# Mutating an antibody Fv against a chitin-binding domain protein

The target is a chitin-binding type-2 domain-containing protein from Decapoda.

Target sequence: MKWSIVLVAVSLAVASGQTGKQCAADISAKCPPPGIGTEPVFFEVPEHCSQYCECSNGIAWLFVCARGTLWDTWIEECIADYLVDCGSRPNP

Starting Fv, numbered sequentially along each chain: VH: QVQLVQSGAEVKKPGASVKVSCKGSGYTFTDYFMHWVRQAPGQRLEWIGEIRPSRGKAKYNQKFKGRVTLTVDISASTAYMELSSLRSEDTAVYYCARFDVDLDSGFRVDIWGQGTLVTVSS VL: DVVMTQSPLSLPVTPGEPASISCRSSQSLPPSKASYRLNWYLQKPGQSPQLLIYGASNRFSGVPDRFSGSGSGTDFTLKISRVEAEDVGVYYCMQLGKQPATFGQGTKVEIK

In silico complex, binder last:
Amino acid sequence: MKWSIVLVAVSLAVASGQTGKQCAADISAKCPPPGIGTEPVFFEVPEHCSQYCECSNGIAWLFVCARGTLWDTWIEECIADYLVDCGSRPNP
Amino acid sequence: QVQLVQSGAEVKKPGASVKVSCKGSGYTFTDYFMHWVRQAPGQRLEWIGEIRPSRGKAKYNQKFKGRVTLTVDISASTAYMELSSLRSEDTAVYYCARFDVDLDSGFRVDIWGQGTLVTVSS
Amino acid sequence: DVVMTQSPLSLPVTPGEPASISCRSSQSLPPSKASYRLNWYLQKPGQSPQLLIYGASNRFSGVPDRFSGSGSGTDFTLKISRVEAEDVGVYYCMQLGKQPATFGQGTKVEIK
């Protein structure tokens, strides 16, 4: 019933900051339209290993990982920086 | 006590589909990814893909794209792998394996199911 | 794909002697982090794989200390300081650094 209290999910929310900014337009263009059963869609930010984009209603919004964490493109979460391979993404 | 129990062996004809189940117990199913790996006779292990049960999101080895579907039933703590358009080359033991990402200890595929033999023959 | 190449592919050993297994990746696994996404498994005859080493050098819980892992970049090594009869089977390295995950060909360790 309301175990969806999902508070667990909320409690597990990574301490990443929503910036209120949109990602680049070419990233937003890849977002799916809203749909039933659609999982969250994420994209990396090519210029920053500590940032990621999350789609909402066809728009990609910019988020910043919490201090000491970086965006892992495999598991799609901010995790401890020493576990993340940034690849070509700078970590300024 | 952590355990992954897979469905039984299957014999299929070319062109058919197979769906292998993997039930997890002794741990919180939604806290871990589930990987699927196969091993054809005498061959190396080959990664098929993974699914994150909390989000139902799957990623696939491109070799299998279009033929494999990974799903979960959270209420049953069960993951499924369905492989379609079977060929004789798909004869293998199919494994599910639990994937743990711990912020302090790294990436572990630590507990494996017992394996499910799928035989594809005319 | 990252190709993992193991050497040797067959390793007959006398009980009590050391064994060493090499795994080389076709691309550098991320060297800038303490934890490399490189694992070692043992598949005993008739069994599913079991984790021995994760992050190139960390022993998994319950694994005897005669097993050790090392390496970085493209070259990784599993060592068994003194092989016991229960160590017979096929050893695999696995990389989780770049999708798809890939395994080495396996090294069959057997008692001669």

All structures and binding effects here are computed; none is measured.

## Heavy aspartate 104 to leucine, heavy phenylalanine 107 to glutamine, light glutamine 99 to tryptophan

These positions lie in CDR-H3 and CDR-L3. The starting design cannot be placed reliably on the target, so their contacts are unknown. Do the three mutations leave affinity intact?

Result: No, predicted affinity drops. The mutant also lacks a reliable pose, so no contacts explain why. We keep the starting design.

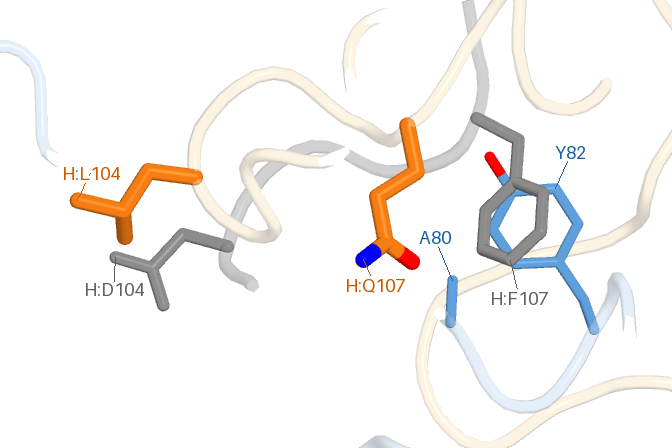
Heavy phenylalanine 107 to glutamine and aspartate 104 to leucine, overlaid near target Ala80 and Tyr82, with old side chains gray, new ones orange and target residues blue. Each close-up shows one of several predicted models, with close polar atoms joined by dashes; the text counts only contacts that most of the models share.

## Heavy arginine 55 to tyrosine, heavy lysine 59 to methionine, light proline 30 to histidine

Suppose CDR-H2 loses these two positive charges and CDR-L1 this proline, all without known contacts. Would the Fv become a poorer binder?

Result: No, it is predicted to be about as good as before. Its placement remains uncertain, and the starting design stays.

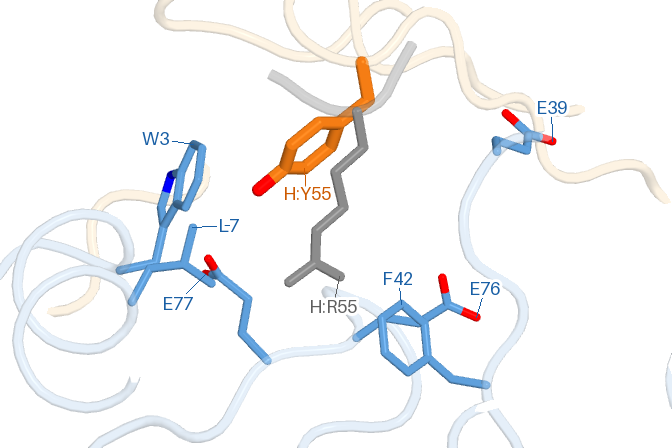
Heavy arginine 55 to tyrosine, with target Glu39, Phe42, Glu76 and Glu77.

## Light proline 30 to serine, light proline 31 to isoleucine

Neither of these CDR-L1 prolines has a contact we can trust. How does replacing both affect binding?

Result: Favourably: predicted binding improves, and a credible pose emerges. Light Ile31 rests against target Leu83, Val84 and Asp85, while light Ser30 has no consistent partner. Isoleucine plausibly suits this largely hydrophobic stretch, though removing the prolines may also reshape the loop. The pair carries forward in the best design so far.

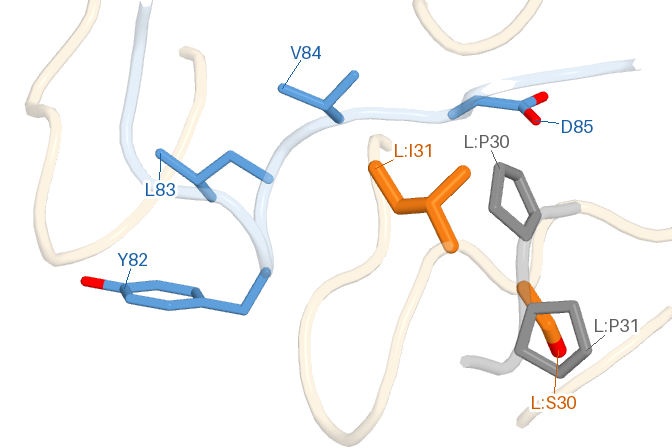
Light proline 30 to serine and proline 31 to isoleucine, overlaid near target Tyr82 through Asp85.

## Light arginine 37 to tyrosine

In CDR-L1, light Arg37 forms a salt bridge with target Asp72 and a hydrogen bond to the backbone of target Leu83. Does tyrosine leave affinity intact?

Result: No, predicted affinity drops sharply, and the pose becomes uncertain. Arginine probably anchors two parts of the target at once, using a charge tyrosine lacks. Arginine stays.

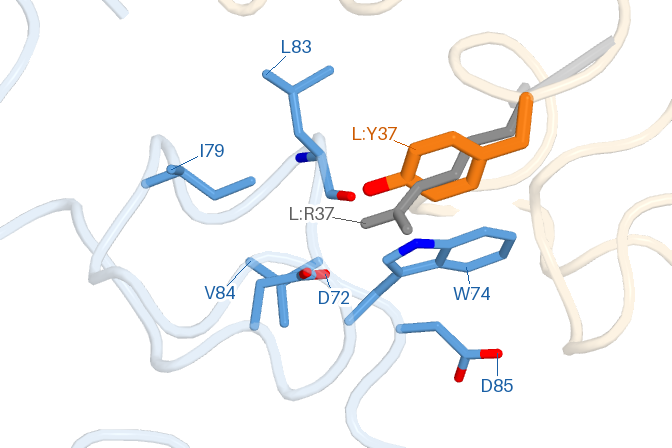
Light arginine 37 to tyrosine, overlaid near target Asp72, Trp74 and Leu83.

## Heavy lysine 59 to tyrosine, heavy valine 101 to isoleucine

Heavy Lys59 hydrogen-bonds to the backbone of target Thr73 and Trp74 and lies against Glu76. Heavy Val101, in CDR-H3, touches target Ile75. Suppose both grow bulkier. Would we have a poorer binder?

Result: Yes, a poorer one is predicted, with no dependable pose. Losing a positive charge beside target Glu76 could be responsible, as could crowding near Ile75. Neither mutation is kept.

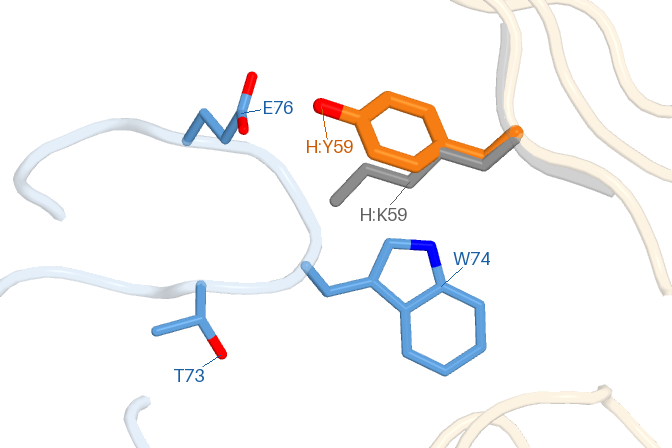
Heavy lysine 59 to tyrosine, overlaid near target Thr73, Trp74 and Glu76.

## Heavy arginine 55 to tyrosine, light lysine 33 to glycine

Heavy Arg55 now contacts target Pro40 and Phe42 and hydrogen-bonds to the Glu76 backbone. Light Lys33, in CDR-L1, makes no lasting contact. How would you characterise this pair's effect?

Result: Favourable: modelled binding improves, and both mutations carry forward. Heavy Tyr55 touches only target Pro40, and light Gly33 has no regular partner, so the contacts do not explain the gain. An aromatic ring may suit the proline, or glycine may relax CDR-L1.

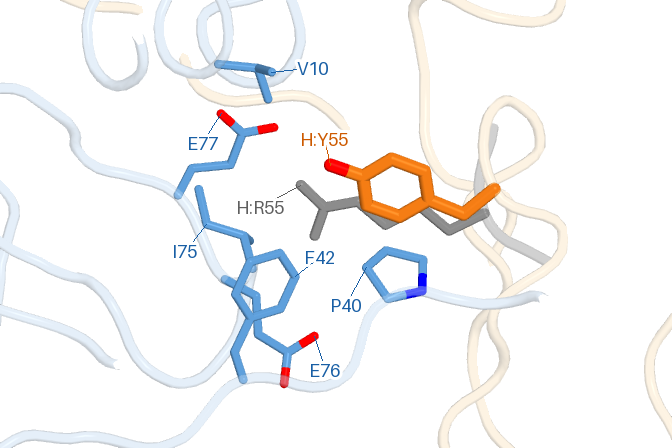
Heavy arginine 55 to tyrosine, with target Pro40, Phe42 and Glu76.

## Heavy leucine 103 to methionine, light glycine 97 to lysine, light glutamine 99 to lysine

Heavy Leu103, in CDR-H3, touches target Ile5 and makes a backbone hydrogen bond to target Tyr82. In CDR-L3, Gly97 grazes target Trp74 and Gln99 rests against it. Do these mutations leave affinity unchanged?

Result: No, predicted affinity actually increases, and all three are kept. Heavy Met103 retains the backbone bond and meets target Leu83. Light Lys97 reaches target Asp85, and light Lys99 adds a hydrogen bond to the target Trp74 backbone.

Elsewhere, heavy Phe107 meets target Trp74, and light Ser32 bonds to the target Tyr82 backbone. Heavy Trp47 leaves target Trp74, and heavy Lys59 loses its backbone bonds. Lysines plausibly suit this acidic target, but no single mutation can take the credit.

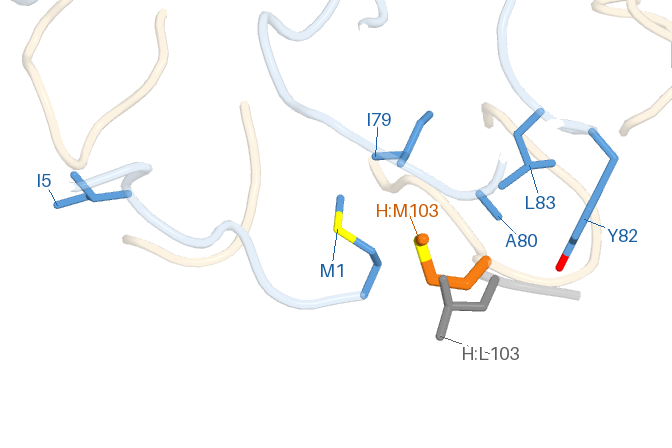
Heavy leucine 103 to methionine, with target Ile5, Tyr82 and Leu83.

## Heavy serine 105 to glycine

Heavy Ser105, in CDR-H3, only brushes target Leu83. Suppose glycine takes its place. Would the Fv become a poorer binder?

Result: No, a better one is predicted, and it becomes the best design so far. Glycine makes no stable contact, but light Tyr36 now lies against target Tyr82 and Leu83. The benefit may be indirect, with glycine letting the loop settle more comfortably.

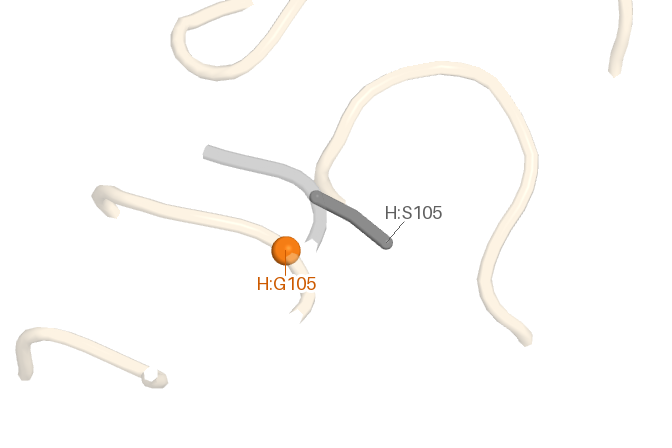
Heavy serine 105 to glycine, with no target residue near enough to draw.

## Light tyrosine 36 to phenylalanine

This CDR-L1 ring sits against target Tyr82 and Leu83. What is the effect of removing its hydroxyl?

Result: Neutral: predicted binding is essentially unaltered, and tyrosine stays. Light Phe36 holds no consistent contact, which suggests that the packing here contributes little.

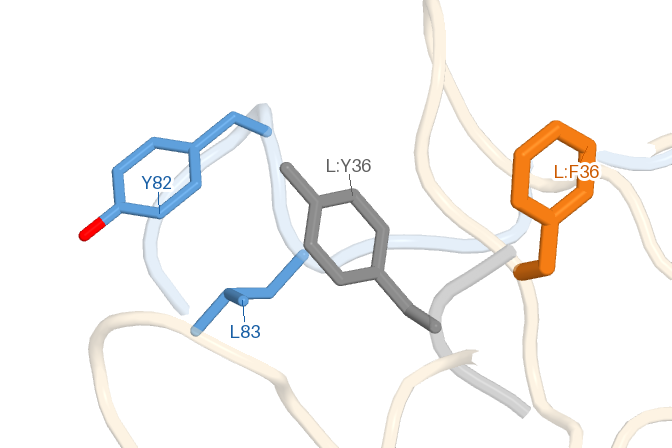
Light tyrosine 36 to phenylalanine, with target Tyr82 and Leu83.

## Heavy tyrosine 55 to arginine, light glycine 33 to lysine, light lysine 99 to glutamate

Heavy Tyr55 touches target Pro40, light Gly33 has no regular partner, and light Lys99 lies against target Trp74 and bonds to its backbone. Does affinity survive these mutations intact?

Result: No, computed affinity drops, and none is kept. Heavy Arg55 regains its earlier contacts and adds a salt bridge to target Glu77, while light Lys33 remains unengaged. Light Glu99 keeps the packing but loses the hydrogen bond. Heavy Lys59 trades its salt bridge with target Glu76 for a bond to the Trp74 backbone, and light Ser32 leaves target Tyr82. Glutamate may be unwelcome on this acidic surface, though its effect is not isolated.

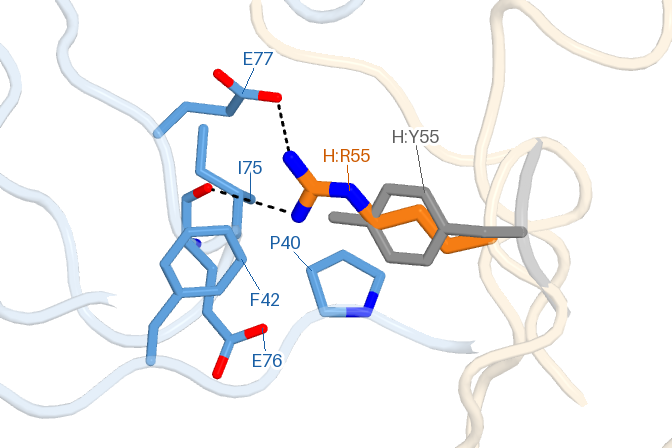
Heavy tyrosine 55 to arginine, with target Pro40, Phe42, Glu76 and Glu77.

## Light lysine 99 to proline

Suppose light Lys99, with its packing and hydrogen bond at target Trp74, alone becomes proline. Would we have a poorer binder?

Result: Yes, a much poorer one is predicted, so lysine stays. Proline still touches target Trp74 but cannot donate a hydrogen bond. Heavy Phe107 leaves that tryptophan, and light Ser32 loses its bond to target Tyr82, although heavy Lys59 gains contacts. The missing donor and a distorted CDR-L3 are both plausible causes.

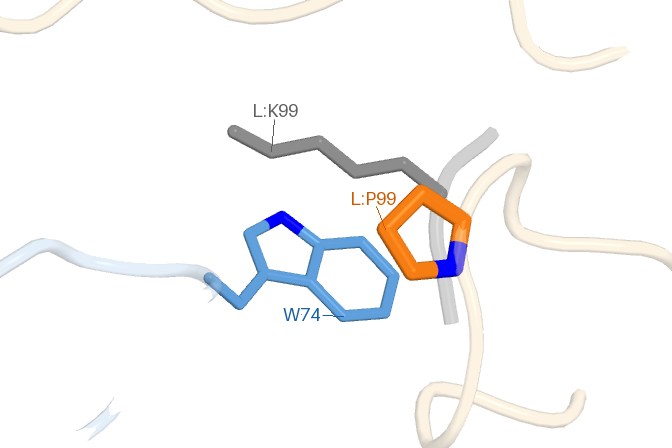
Light lysine 99 to proline, with target Trp74.

## Heavy tyrosine 55 to leucine, light leucine 96 to isoleucine

Heavy Tyr55 rests on target Pro40, and light Leu96, in CDR-L3, on target Trp74. How would you characterise the effect of these aliphatic replacements?

Result: Unfavourable: predicted binding suffers, and both are dropped. Each new residue keeps its partner. Light Tyr36 loses its packing, but that seemed dispensable earlier, so the contacts offer no clear explanation.

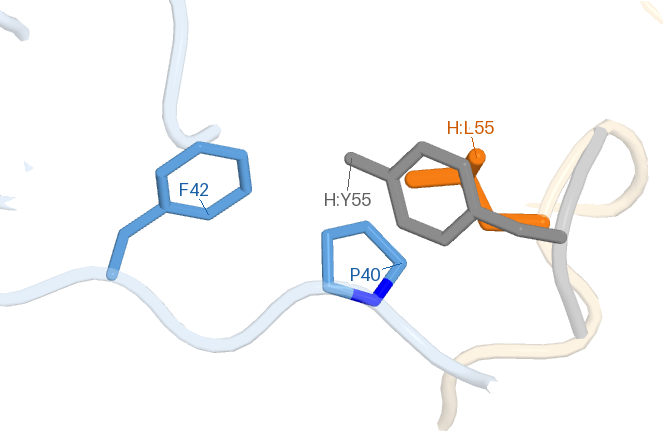
Heavy tyrosine 55 to leucine, with target Pro40 and Phe42.

## Light lysine 97 to asparagine

Light Lys97 lies against target Asp85. Does the shorter, neutral asparagine leave affinity intact?

Result: No, predicted affinity falls steeply, so lysine stays. Asparagine only skims target Trp74 and Asp85, and light Ser32 releases target Tyr82. Reach and positive charge probably both matter beside the aspartate.

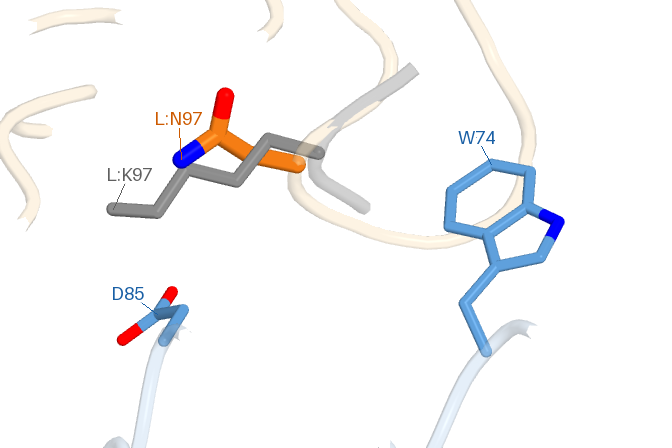
Light lysine 97 to asparagine, with target Trp74 and Asp85.

## Heavy tyrosine 55 to arginine, light lysine 97 to glycine

These residues touch target Pro40 and Asp85, respectively. Suppose both revert to their starting identities. Would the Fv become a poorer binder?

Result: Yes, a far poorer one in the prediction, and neither reversion is kept. Heavy Arg55 meets target Phe42 and forms a salt bridge with Glu77, but light Gly97 merely grazes target Trp74, and light Ser32 again releases target Tyr82. The resemblance to the asparagine mutant points to the missing lysine.

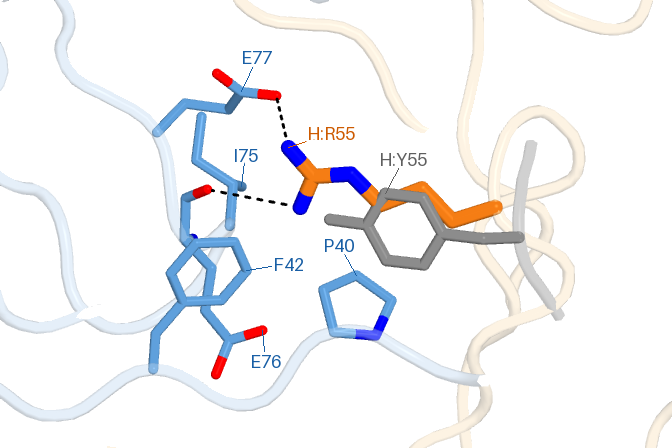
Heavy tyrosine 55 to arginine, with target Pro40, Phe42 and Glu77.

## Heavy tyrosine 55 to arginine, heavy methionine 103 to leucine, light isoleucine 31 to proline

Heavy Tyr55 touches target Pro40. Heavy Met103 now rests on target Trp3 and keeps its backbone bond to Tyr82, while light Ile31 covers target Leu83 through Asp85. What is the effect of reverting all three?

Result: Unfavourable: modelled binding suffers, and the pose shifts. Heavy Leu103 keeps only the backbone bond, light Pro31 scarcely reaches target Asp85, and light Ser32 leaves target Tyr82. Heavy Arg55 recovers contacts with target Phe42 and Glu76, and light Lys97 gains a salt bridge to target Asp85, but the lost packing may outweigh these. Nothing carries forward.

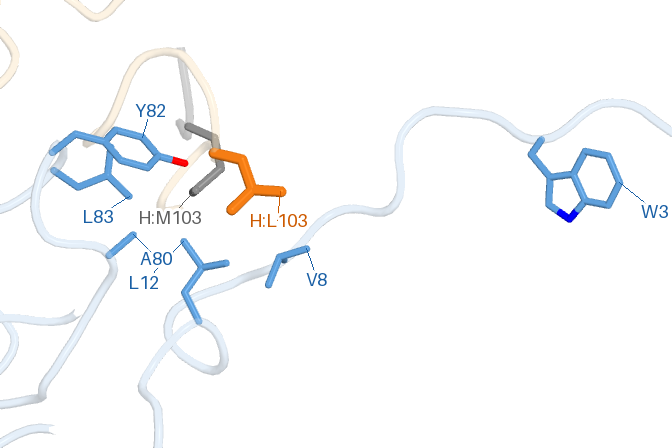
Heavy methionine 103 to leucine, with target Trp3, Tyr82 and Leu83.

## Heavy phenylalanine 99 to leucine, light alanine 101 to valine

Heavy Phe99, in CDR-H3, sits against target Ile5 and Ile75. Light Ala101, in CDR-L3, brushes target Trp74. Do these mutations leave affinity intact?

Result: No, predicted affinity drops greatly, and both are discarded. Heavy Leu99 loses target Ile5 and only skims Trp74 and Ile75. Light Val101 presses against target Trp74, while light Lys99 loses its hydrogen bond there. Leucine may leave a gap, valine may crowd the loop, or both.

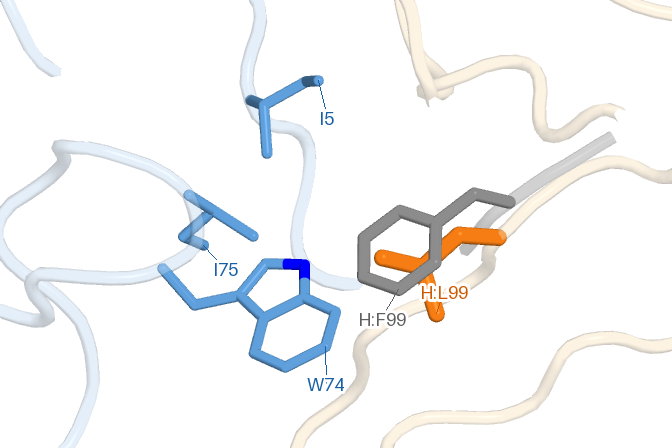
Heavy phenylalanine 99 to leucine, with target Ile5, Trp74 and Ile75.

## Heavy aspartate 102 to threonine

Heavy Asp102, in CDR-H3, makes only glancing contact with target Leu83. Suppose threonine replaces it. Would we have a poorer binder?

Result: Yes, a much poorer one is predicted, so aspartate stays. Threonine grazes target Trp3 and Leu83, and light Tyr36 loses its packing. These changes hardly explain so large a loss; aspartate may instead support the loop's shape.

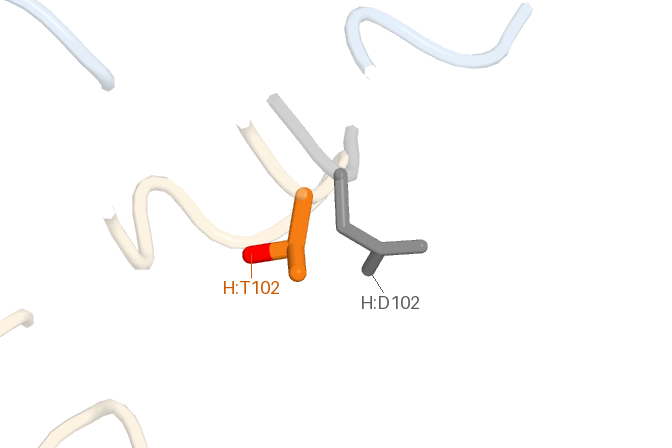
Heavy aspartate 102 to threonine, with no target residue near enough to draw.

## What does this target want from a binder?

The overall best design carries heavy Tyr55, Met103 and Gly105 with light Ser30, Ile31, Gly33, Lys97 and Lys99. It is predicted to bind far better than the start, with a confidently modelled interface.

Final Fv: VH: QVQLVQSGAEVKKPGASVKVSCKGSGYTFTDYFMHWVRQAPGQRLEWIGEIRPSYGKAKYNQKFKGRVTLTVDISASTAYMELSSLRSEDTAVYYCARFDVDMDGGFRVDIWGQGTLVTVSS VL: DVVMTQSPLSLPVTPGEPASISCRSSQSLSISGASYRLNWYLQKPGQSPQLLIYGASNRFSGVPDRFSGSGSGTDFTLKISRVEAEDVGVYYCMQLKKKPATFGQGTKVEIK

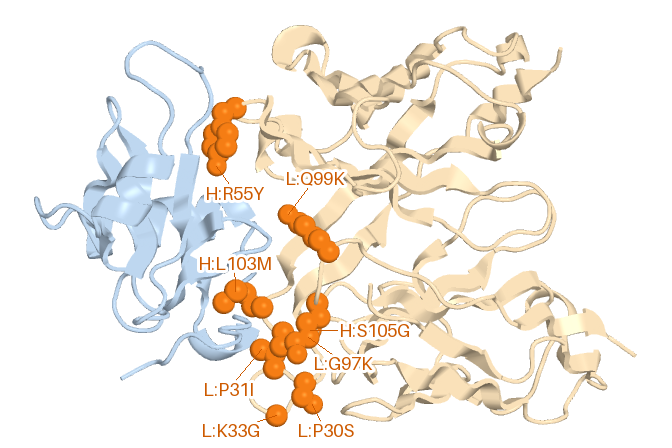
The final complex, with the target pale blue, the binder pale orange and side chains that differ from the start as orange spheres.

The predictions favour hydrophobic side chains around target Trp74, Ile75 and Ile5, supplied by heavy Phe33, Phe99, Val101 and Phe107 and light Leu96. Heavy Glu50 and light Lys99 add hydrogen bonds to that tryptophan.

Around this core, they favour long, positive side chains facing acids: light Arg37 at target Asp72, light Lys97 at target Asp85, heavy Arg52 at target Glu77, and heavy Lys57 and Lys59 at target Glu76. Single mutants give the clearest support for light Arg37, Lys97 and Lys99.

Along target Tyr82 through Asp85, the favoured designs have hydrophobic light Ile31 and hydrogen bonds from light Ser32 and the heavy Met103 backbone, with flexible heavy Gly105 nearby. At target Pro40 they have aromatic heavy Tyr55, though that position is never tested alone.

The predictions argue against shortening light Lys97, putting proline at light 99, or replacing light Arg37 or heavy Asp102. Combined mutants also caution against an acid at light 99 and a smaller residue at heavy 99. Avoid judging a residue by its contacts alone: heavy Arg55 makes extra ones in poorer designs, while heavy Asp102 hardly meets the target and is still predicted to matter greatly.